Changes to an antibody Fv against ribosomal protein bL12

The target was large ribosomal subunit protein bL12 from Bdellovibrio bacteriovorus: MSLTNDQIVEALSAKTVLEIAELVKTLEEKWGVSAAAPVAAAAAGPAAAVEEKTAFDVILVDAGANKINVIKEVRGLTGLGLAEAKALVEAGNKAVKEGATKEDAEKIKKALEAAGAKVTVK

The starting Fv was: VH: EVQLVESGGGLVQPGGSLRLSCAASGFTYSNANMNWVRQAPGKGLEWVGQIVKFKKKITTHYAESVKGRFTISRDDSKNSLYLQMNSLKTEDTAVYYCARGNYSSSDLLAYWGQGTTVTVSS VL: DIVMTQTPLSLSVTPGQPASISCKSSQSLLFGDELTALNWVLQKPGQSPQRLIYEASKRASGVPDRFSGSGSGTDFTLKISRVEAEDVGVYYCMQDYDLYTFGQGTKLEIK

Co-folded model of the target and the binder:
């Protein structure tokens, strides 16, 4: 019971974003707060036979004004060298990730949009 | 928690072969690009090679000192990275580390295993 | 191959004093006038390497602010403002402009 806020921040800062998301879920259960209604349950109710979309592609439509920042993000996502990442970014309308979970695809989309890119998840 | 654990090191004669393994956990392995780095006794770090997965295509790159003799592979169903070393020379004696390459922006070589020792001696 | 040359190769420092390590690349590591593909890695005795600095000047997560990187183009510097006993080890610069190349390493010891 003697953890300071700074100590808690330090411990949380050592965790990945995914680990923090799991911790939040655990705290929600422990504290008895309501989770948002399950999107999967709502989608499954009337259309259970057709719920199949579990893998998503992240398409870089356009790099926008901050091309170098987009290249940095794409290099991190793809493992490509700088020249190859530049070529991919400049081509436009190319997948930078295939077969991601919905959660990962949205995180990647947000990161690329923060760098100035126009991104589609499909 | 990200963990990388190398294994398979040992003593081998010049001209021999050895296969190293790296077991990965704590992250989505199929999204990661992976590297091997070695360190000869009393010497500095030397990058050995990488394996990159992009658009379901696997690409490998090697340092000139090992090209044609070493082969990097991966098994995403087992979260495992491999280094097949053939035609071993005494100068291949080193501690071999696996290290995670680009996984997300700003993450290159942030995580390393403990290393496994290869000794090539007659 | 891009050659990375470090100076000095060995450094002995009194605790509390600053330290400075130089790294030169055989070609510019500046990409697109904005991105500098230079990293600093520390290997403490008996441990695996750990990344300290990326993009020449950005500290990796958990790295104390007494570590700072600077430079661009072909000339780079790692500075430790106040050396502590836990800082002993071998410091490597590493380029990630075209594949990866490490410098020879600089061994930091405490006097």
């Amino acid at each position: 019971m003697s953890l300071t806020n700074d100590q808690i921040v330090e411990a949380l800062s050592a965790k990945t974003v995914l680990e923090i998301a799991e911790l939040v879920k655990t705290l929600e259960e422990k504290w008895g707060v309501s989770a948002a209604a399950p999107v999967a349950a709502a989608a499954a109710g009337p259309a259970a036979a057709v719920e199949e979309k579990t893998a998503f592609d992240v398409i870089l439509v356009d790099a926008g004004a901050n091309k170098i920042n987009v290249i940095k993000e794409v290099r991190g996502l793809t493992g490509l060298g700088l020249a190859e990442a530049k070529a991919l970014v400049e081509a436009g309308n190319k997948a930078v990730k295939e077969g991601a979970t919905k959660e990962d695809a949205e995180k990647i989309k947000k990161a690329l949009e923060a760098a100035g890119a126009k991104v589609t998840v499909k | 928690e990200v963990q990388l654990v190398e294994s398979g090191g040992g003593l081998v004669q010049p001209g021999g072969s050895l296969r190293l393994s790296c077991a990965a956990s704590g992250f989505t392995y199929s999204n990661a690009n992976m590297n091997w780095v070695r360190q000869a006794p009393g010497k500095g770090l030397e990058w050995v090679g990488q394996i990159v997965k992009f658009k379901k295509k696997i690409t490998t790159h090697y340092a000139e000192s090992v090209k044609g003799r070493f082969t990097i592979s991966r098994d995403d169903s087992k979260n495992s990275l491999y280094l097949q070393m053939n035609s071993l020379k005494t100068e291949d004696t080193a501690v071999y580390y696996c290290a995670r390459g680009n996984y997300s922006s700003s993450d290159l070589l942030a995580y390393w295993g403990q290393g496994t020792t290869v000794t090539v001696s007659s | 191959d891009i050659v990375m040359t470090q100076t000095p190769l060995s450094l002995s420092v009194t605790p509390g004093q600053p330290a400075s390590i130089s790294c030169k690349s055989s070609q510019s590591l500046l990409f697109g006038d904005e991105l500098t593909a230079l990293n600093w890695v520390l290997q403490k005795p008996g441990q695996s390497p750990q990344r300290l600095i990326y993009e020449a000047s950005k500290r990796a997560s958990g790295v104390p602010d007494r570590f700072s990187g600077s430079g661009s183009g072909t000339d780079f510097t790692l500075k430790i403002s106040r050396v502590e006993a836990e800082d002993v080890g071998v410091y490597y610069c590493m380029q990630d402009y075209d594949l990866y190349t490490f410098g020879q390493g600089t061994k930091l010891e405490i006097k």

In the starting model, VL Phe31 lay against target Ile68, Ile71, Leu82 and Lys86, while VL Glu55 and VL Asp96 formed salt bridges with target Lys72 and Arg75, respectively. VH Phe54 rested on target Thr78, Leu80, Leu88 and Val96, and VH Asn31 and VH Lys55 reached the target strand running from Ala95 to Glu98.

All structures and effects on binding were computed, and none was checked by experiment. Numbering is sequential along each chain, and residues without a VH or VL label belong to the target.

1. Following VH V52T and VL G32F, the Fv was predicted to bind more weakly than the starting design. VH Val52 had rested against Gly79, and VL Gly32 had only grazed Ile68. The variant could not be placed reliably on the target, so it was unclear whether the added hydroxyl or the bulky ring was responsible.

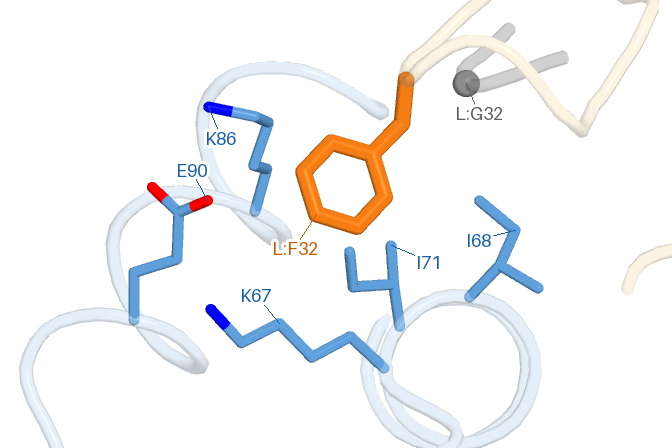
VL G32F near target Ile68, Ile71 and Lys86, with the old residue in gray, the new one in orange and the target's residues in blue. These views use one predicted model apiece and draw its polar contacts as dashes; only those that persist from model to model count as bonds in the text.

2. It seemed from the prediction that VH N31W and VH F54L, placed in the starting design, were unfavorable to binding. VH Asn31 had hydrogen-bonded to Lys97, and VH Phe54 had covered the largely hydrophobic patch around Leu80. Losing the amide or the ring could have been costly, but no trustworthy pose emerged to show it.

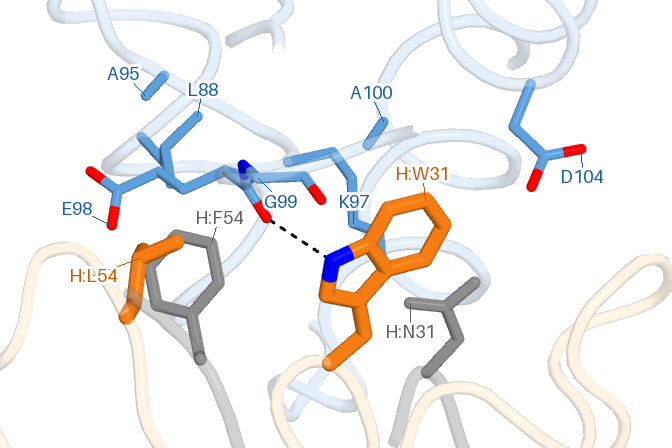
VH N31W and VH F54L, with target Leu88, Ala95, Lys97 and Glu98.

3. Our model suggested that VH K56S with VL D96Y greatly hindered recognition of the target. VH Lys56 had made only glancing contact with Glu98, whereas VL Asp96 had held Arg75 through both a salt bridge and a backbone hydrogen bond. The lost negative charge was the likelier cause, although the variant's binding mode was unresolved.

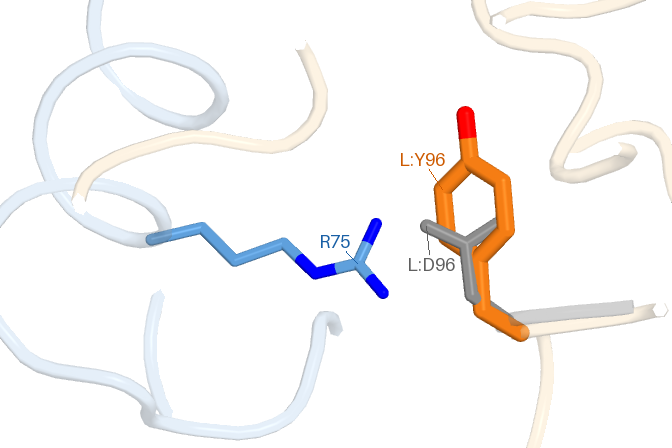
VL D96Y beside target Arg75, with the variant overlaid on the earlier pose.

4. Incorporating VH F54L and VH N102R was expected to reduce affinity, so the starting design stayed in place. VH Asn102 had hydrogen-bonded to the backbone of Arg75 and lain against Gly76, a close approach that might not suit a long arginine. The VH Phe54 ring was also missing again, and without a dependable pose neither explanation could be checked.

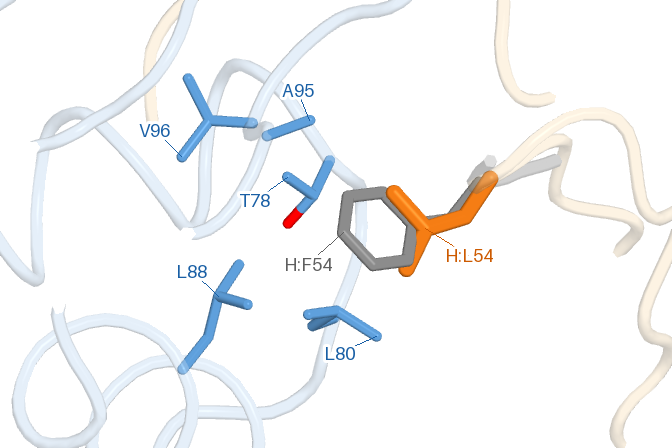
VH F54L overlaid on the earlier pose, among target Thr78, Leu80, Leu88 and Val96.

5. Following VH S30D and VH K55L, the Fv was predicted to bind far more strongly, and it became the best design so far. VH Ser30 had made no lasting contact, but the aspartate formed a salt bridge with Lys97. VH Leu55 lay against Lys97 and Glu98, where the lysine had touched Ala95 and Glu98. Adding an acid and removing a positive charge near Lys97 plausibly worked together, though their shares could not be separated. Elsewhere, VH Asn33 gained a hydrogen bond to the Gly79 backbone, and VH Asn102 lost its contact with Gly76.

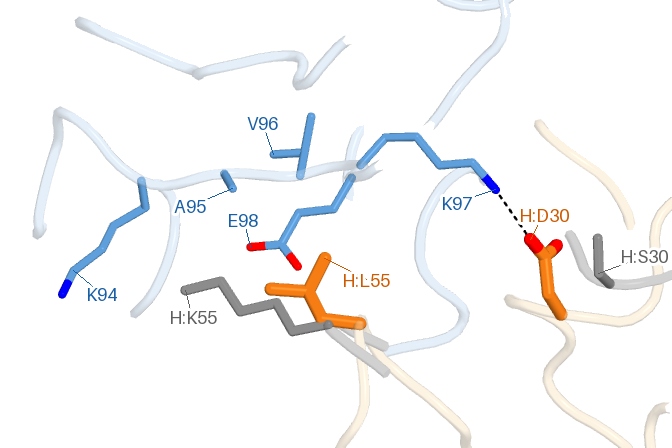
VH K55L and VH S30D alongside target residues Lys94 to Glu98.

6. Added to that design, VH A32P, VH N33E and VL A37L seemed favorable to binding in the model, and all three were carried forward. The proline met Thr78, where alanine had had no steady partner, and VL Leu37 turned a marginal contact with Leu82 into proper packing. VH Glu33 gave up the hydrogen bond to Gly79, so the new nonpolar contacts may have outweighed a polar loss. VH Tyr29 also settled against Asp104, and VL Tyr97 engaged Leu82 as VL Leu35 left it.

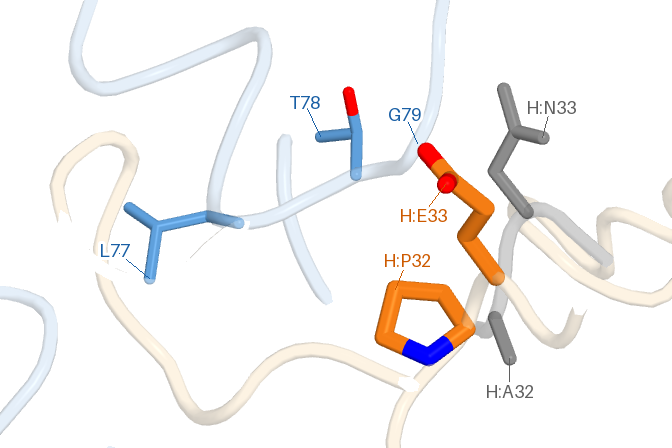
VH A32P and VH N33E next to target Leu77, Thr78 and Gly79.

7. Our model suggested that VH L55I, VL D96W and VL Y97D severely hindered recognition relative to the best design so far. The tryptophan lay against Arg75 without the aspartate's salt bridge or backbone hydrogen bond, VL Asp97 scarcely reached Leu82, and VH Ile55 exchanged Lys97 for Val96. The Fv shifted, bringing VH Val52 and VH His61 to Glu84 and taking VH Tyr29 off Asp104. The new contacts apparently did not repay those lost.

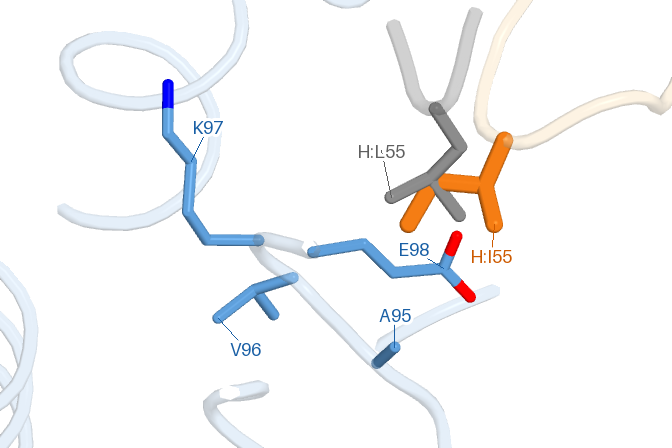
VH L55I with target Ala95, Val96, Lys97 and Glu98.

8. Incorporating VH Y103E, VH S104R and VL F31N lowered the predicted affinity. VH Glu103 still touched Leu77, and VH Arg104 stayed peripheral, as the serine had been. The clearest difference was at VL Asn31, which kept Leu82 but lost the ring's contacts with Ile68, Ile71 and Lys86, while VL Glu34 also came off Ile68. A small amide was probably a poor cover for this hydrophobic surface.

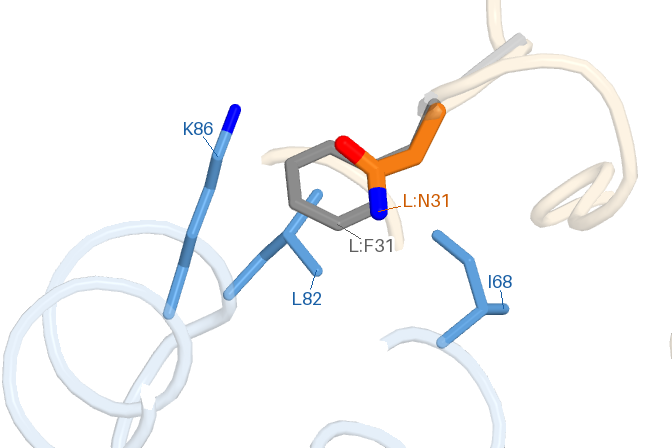
VL F31N with target Ile68, Leu82 and Lys86, the earlier binder overlaid on the new pose.

9. Following VH L55R and VH S105L, the Fv was computed to bind more weakly. The arginine made a salt bridge with Glu98 but surrendered the leucine's packing against Ala95 and Lys97. VH Leu105 touched Lys72 and Arg75, where serine had touched Lys72 and Glu73. Either change could have mattered, and a surface salt bridge often gains little because both charges are already well solvated.

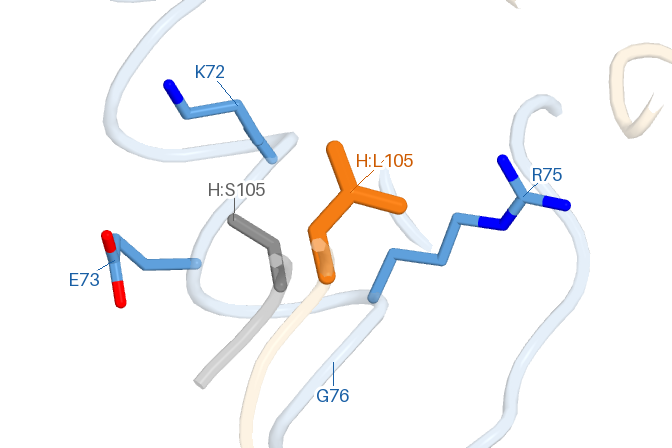
VH S105L beside target Lys72, Glu73, Arg75 and Gly76.

10. It seemed that VH Y29E, VH F54D and VH S105Y, placed in the best design so far, were highly unfavorable to modelled binding. VH Glu29 lost the tyrosine's contacts with Asp104 and Ile108, VH Asp54 retained only Leu80 of its patch, and VH Tyr105 kept Lys72 but not Glu73. VH Pro32 did pick up Leu77. Replacing two rings with acids probably sacrificed buried surface and put charge where it was poorly accommodated.

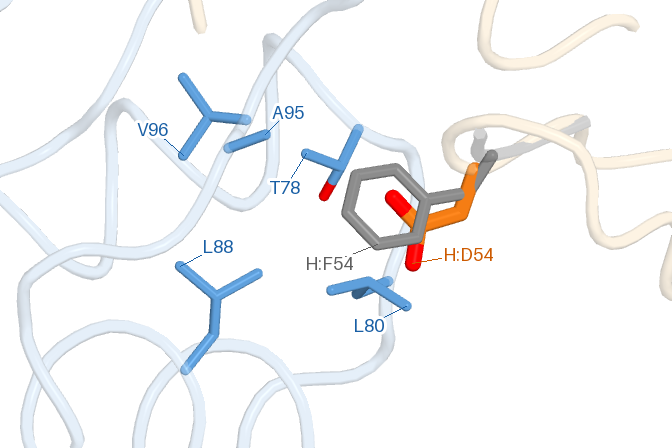
VH F54D among target Thr78, Leu80, Leu88 and Val96.

11. Our model suggested that VH K53Y, VH S105N and VL D96M sharply impaired recognition. VH Lys53 had only brushed Thr78, and neither its replacement nor VH Asn105 held a steady contact. VL Met96 preserved the backbone hydrogen bond to Arg75 but could not form the salt bridge. That pointed again to the charge, although the loss of VH Ser105's contacts could have contributed.

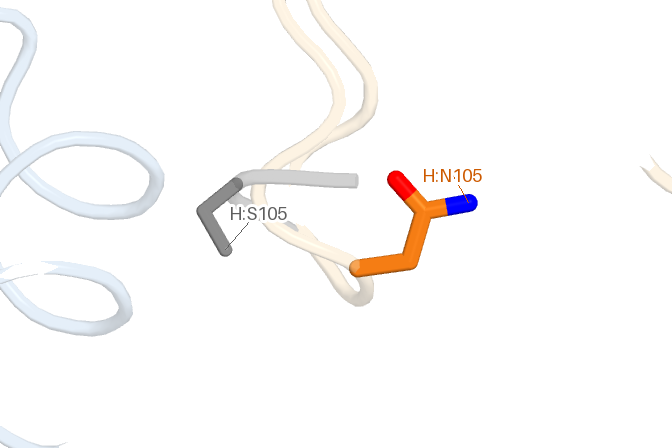
VH S105N, with the earlier binder overlaid on the new pose and no target residue near enough to draw.

12. Incorporating VH L55V and VH S105M was predicted to reduce affinity. The shorter valine reached only Glu98, whereas leucine had also spanned Ala95 and Lys97, so reach seemed to matter as well as nonpolar character. The methionine kept Lys72 but lost Glu73, which offered a second possible cause.

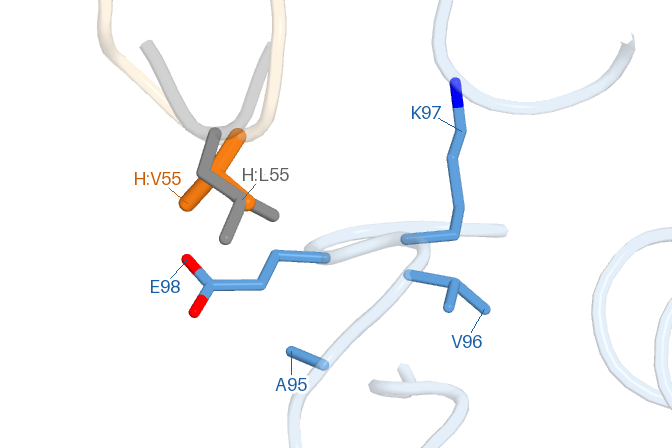
VH L55V along target residues Ala95 to Glu98.

13. Following VH F54H and VH S105V, the Fv was expected to bind more weakly. Histidine maintained contact with Thr78, Leu80 and Val96 but missed Leu88, suggesting that a smaller, more polar ring covered the patch less well. The valine, like the earlier replacements for VH Ser105, lost Glu73, so the histidine could not be blamed alone.

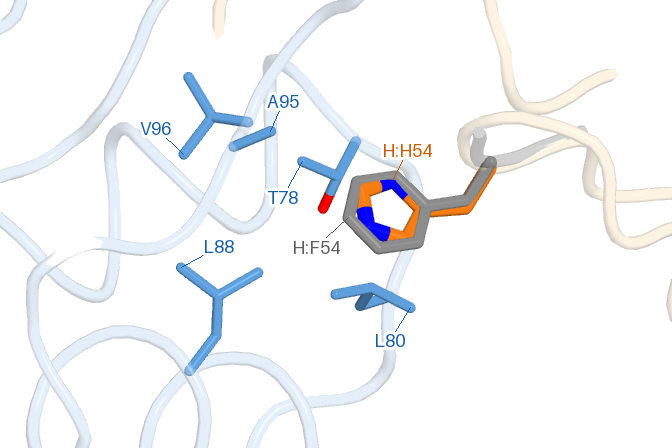
VH F54H with target Thr78, Leu80, Leu88 and Val96.

14. It seemed that VH L55I and VL Y97R were essentially inconsequential for predicted binding, and they were not kept. Isoleucine held Lys97 and Glu98 while losing Ala95, and the arginine only skimmed Leu82, against which the tyrosine had packed. Unless the effects cancelled, both positions had some latitude. This also made VL D96W a stronger suspect in round 7, though VL Y97D was not excluded.

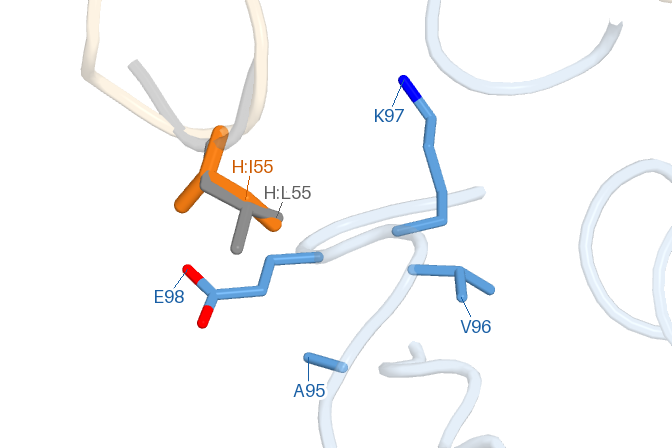
VH L55I beside target residues Ala95 to Glu98.

15. Our model suggested that VH Y103D, VL G32V and VL D96Y greatly hindered recognition. The original residues had respectively rested on Leu77, grazed Ile68 and paired with Arg75. The variant's placement was too uncertain to read new contacts, but the result matched every other round that removed VL Asp96.

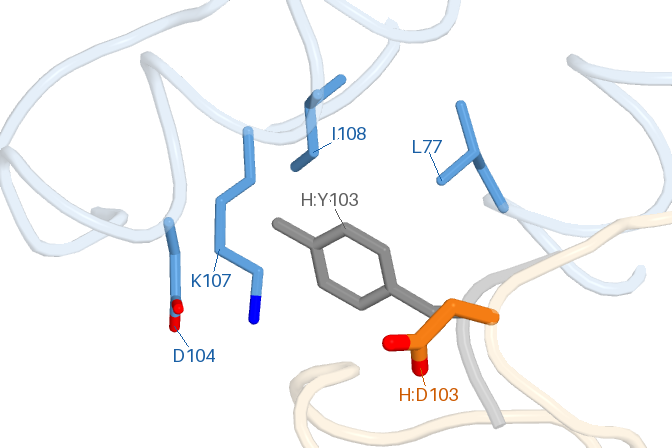
VH Y103D overlaid on the earlier pose, near target Leu77, Asp104, Lys107 and Ile108.

16. Incorporating VH T28A and VH Y103M left the predicted affinity about the same, and neither change was adopted. VH Ala28 remained at the rim, near Asp104 and Lys107. The methionine kept Leu77 and added Lys107 and Ile108, while VH Tyr29 gained Lys97. The contacts did not explain why this extra packing brought no benefit.

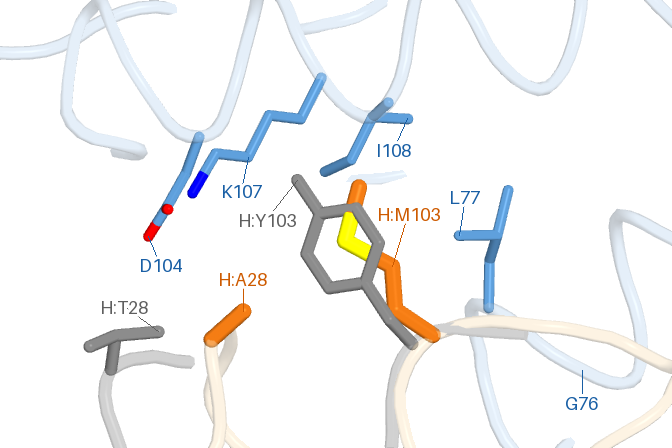
VH Y103M and VH T28A with target Leu77, Asp104, Lys107 and Ile108.

The best design overall came from round 6 and carried VH S30D, A32P, N33E and K55L together with VL A37L. It was predicted to bind far better than the starting Fv, with moderate confidence in the modelled interface.

Its sequence was: VH: EVQLVESGGGLVQPGGSLRLSCAASGFTYDNPEMNWVRQAPGKGLEWVGQIVKFLKKITTHYAESVKGRFTISRDDSKNSLYLQMNSLKTEDTAVYYCARGNYSSSDLLAYWGQGTTVTVSS VL: DIVMTQTPLSLSVTPGQPASISCKSSQSLLFGDELTLLNWVLQKPGQSPQRLIYEASKRASGVPDRFSGSGSGTDFTLKISRVEAEDVGVYYCMQDYDLYTFGQGTKLEIK

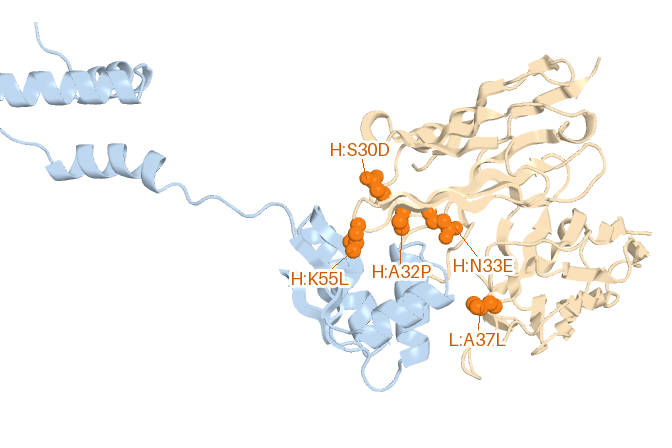
The final complex, with the target in pale blue, the binder in pale orange and the side chains that differ from the start as orange spheres.

Taken together, the predictions favored two aromatic anchors supported by acids facing the target's basic residues. VH Phe54 covered the patch around Leu80, Leu88 and Val96, and VL Phe31 covered the one around Ile68, Ile71 and Leu82. VL Asp96 paired with Arg75, and VL Glu55 with Lys72. VH Asp30 arrived with the largest gain, although its bridge to Lys97 was not among the final design's main contacts.

Around these, the models favored leucine, or possibly isoleucine, at VH 55 to reach Lys97, along with VH Tyr29 against Ile108, VH Pro32 against Thr78, VL Leu37 against Leu82 and a small serine at VH 105 beside Glu73. Tyrosine or methionine appeared acceptable at VH 103. They disfavored designs that removed the charge at VL 96, made either anchor smaller or more polar, enlarged VH 105, or put acids at VH 29 or VH 103. Because every round combined changes, these preferences remained inferences, best supported where different replacements at one position pointed the same way.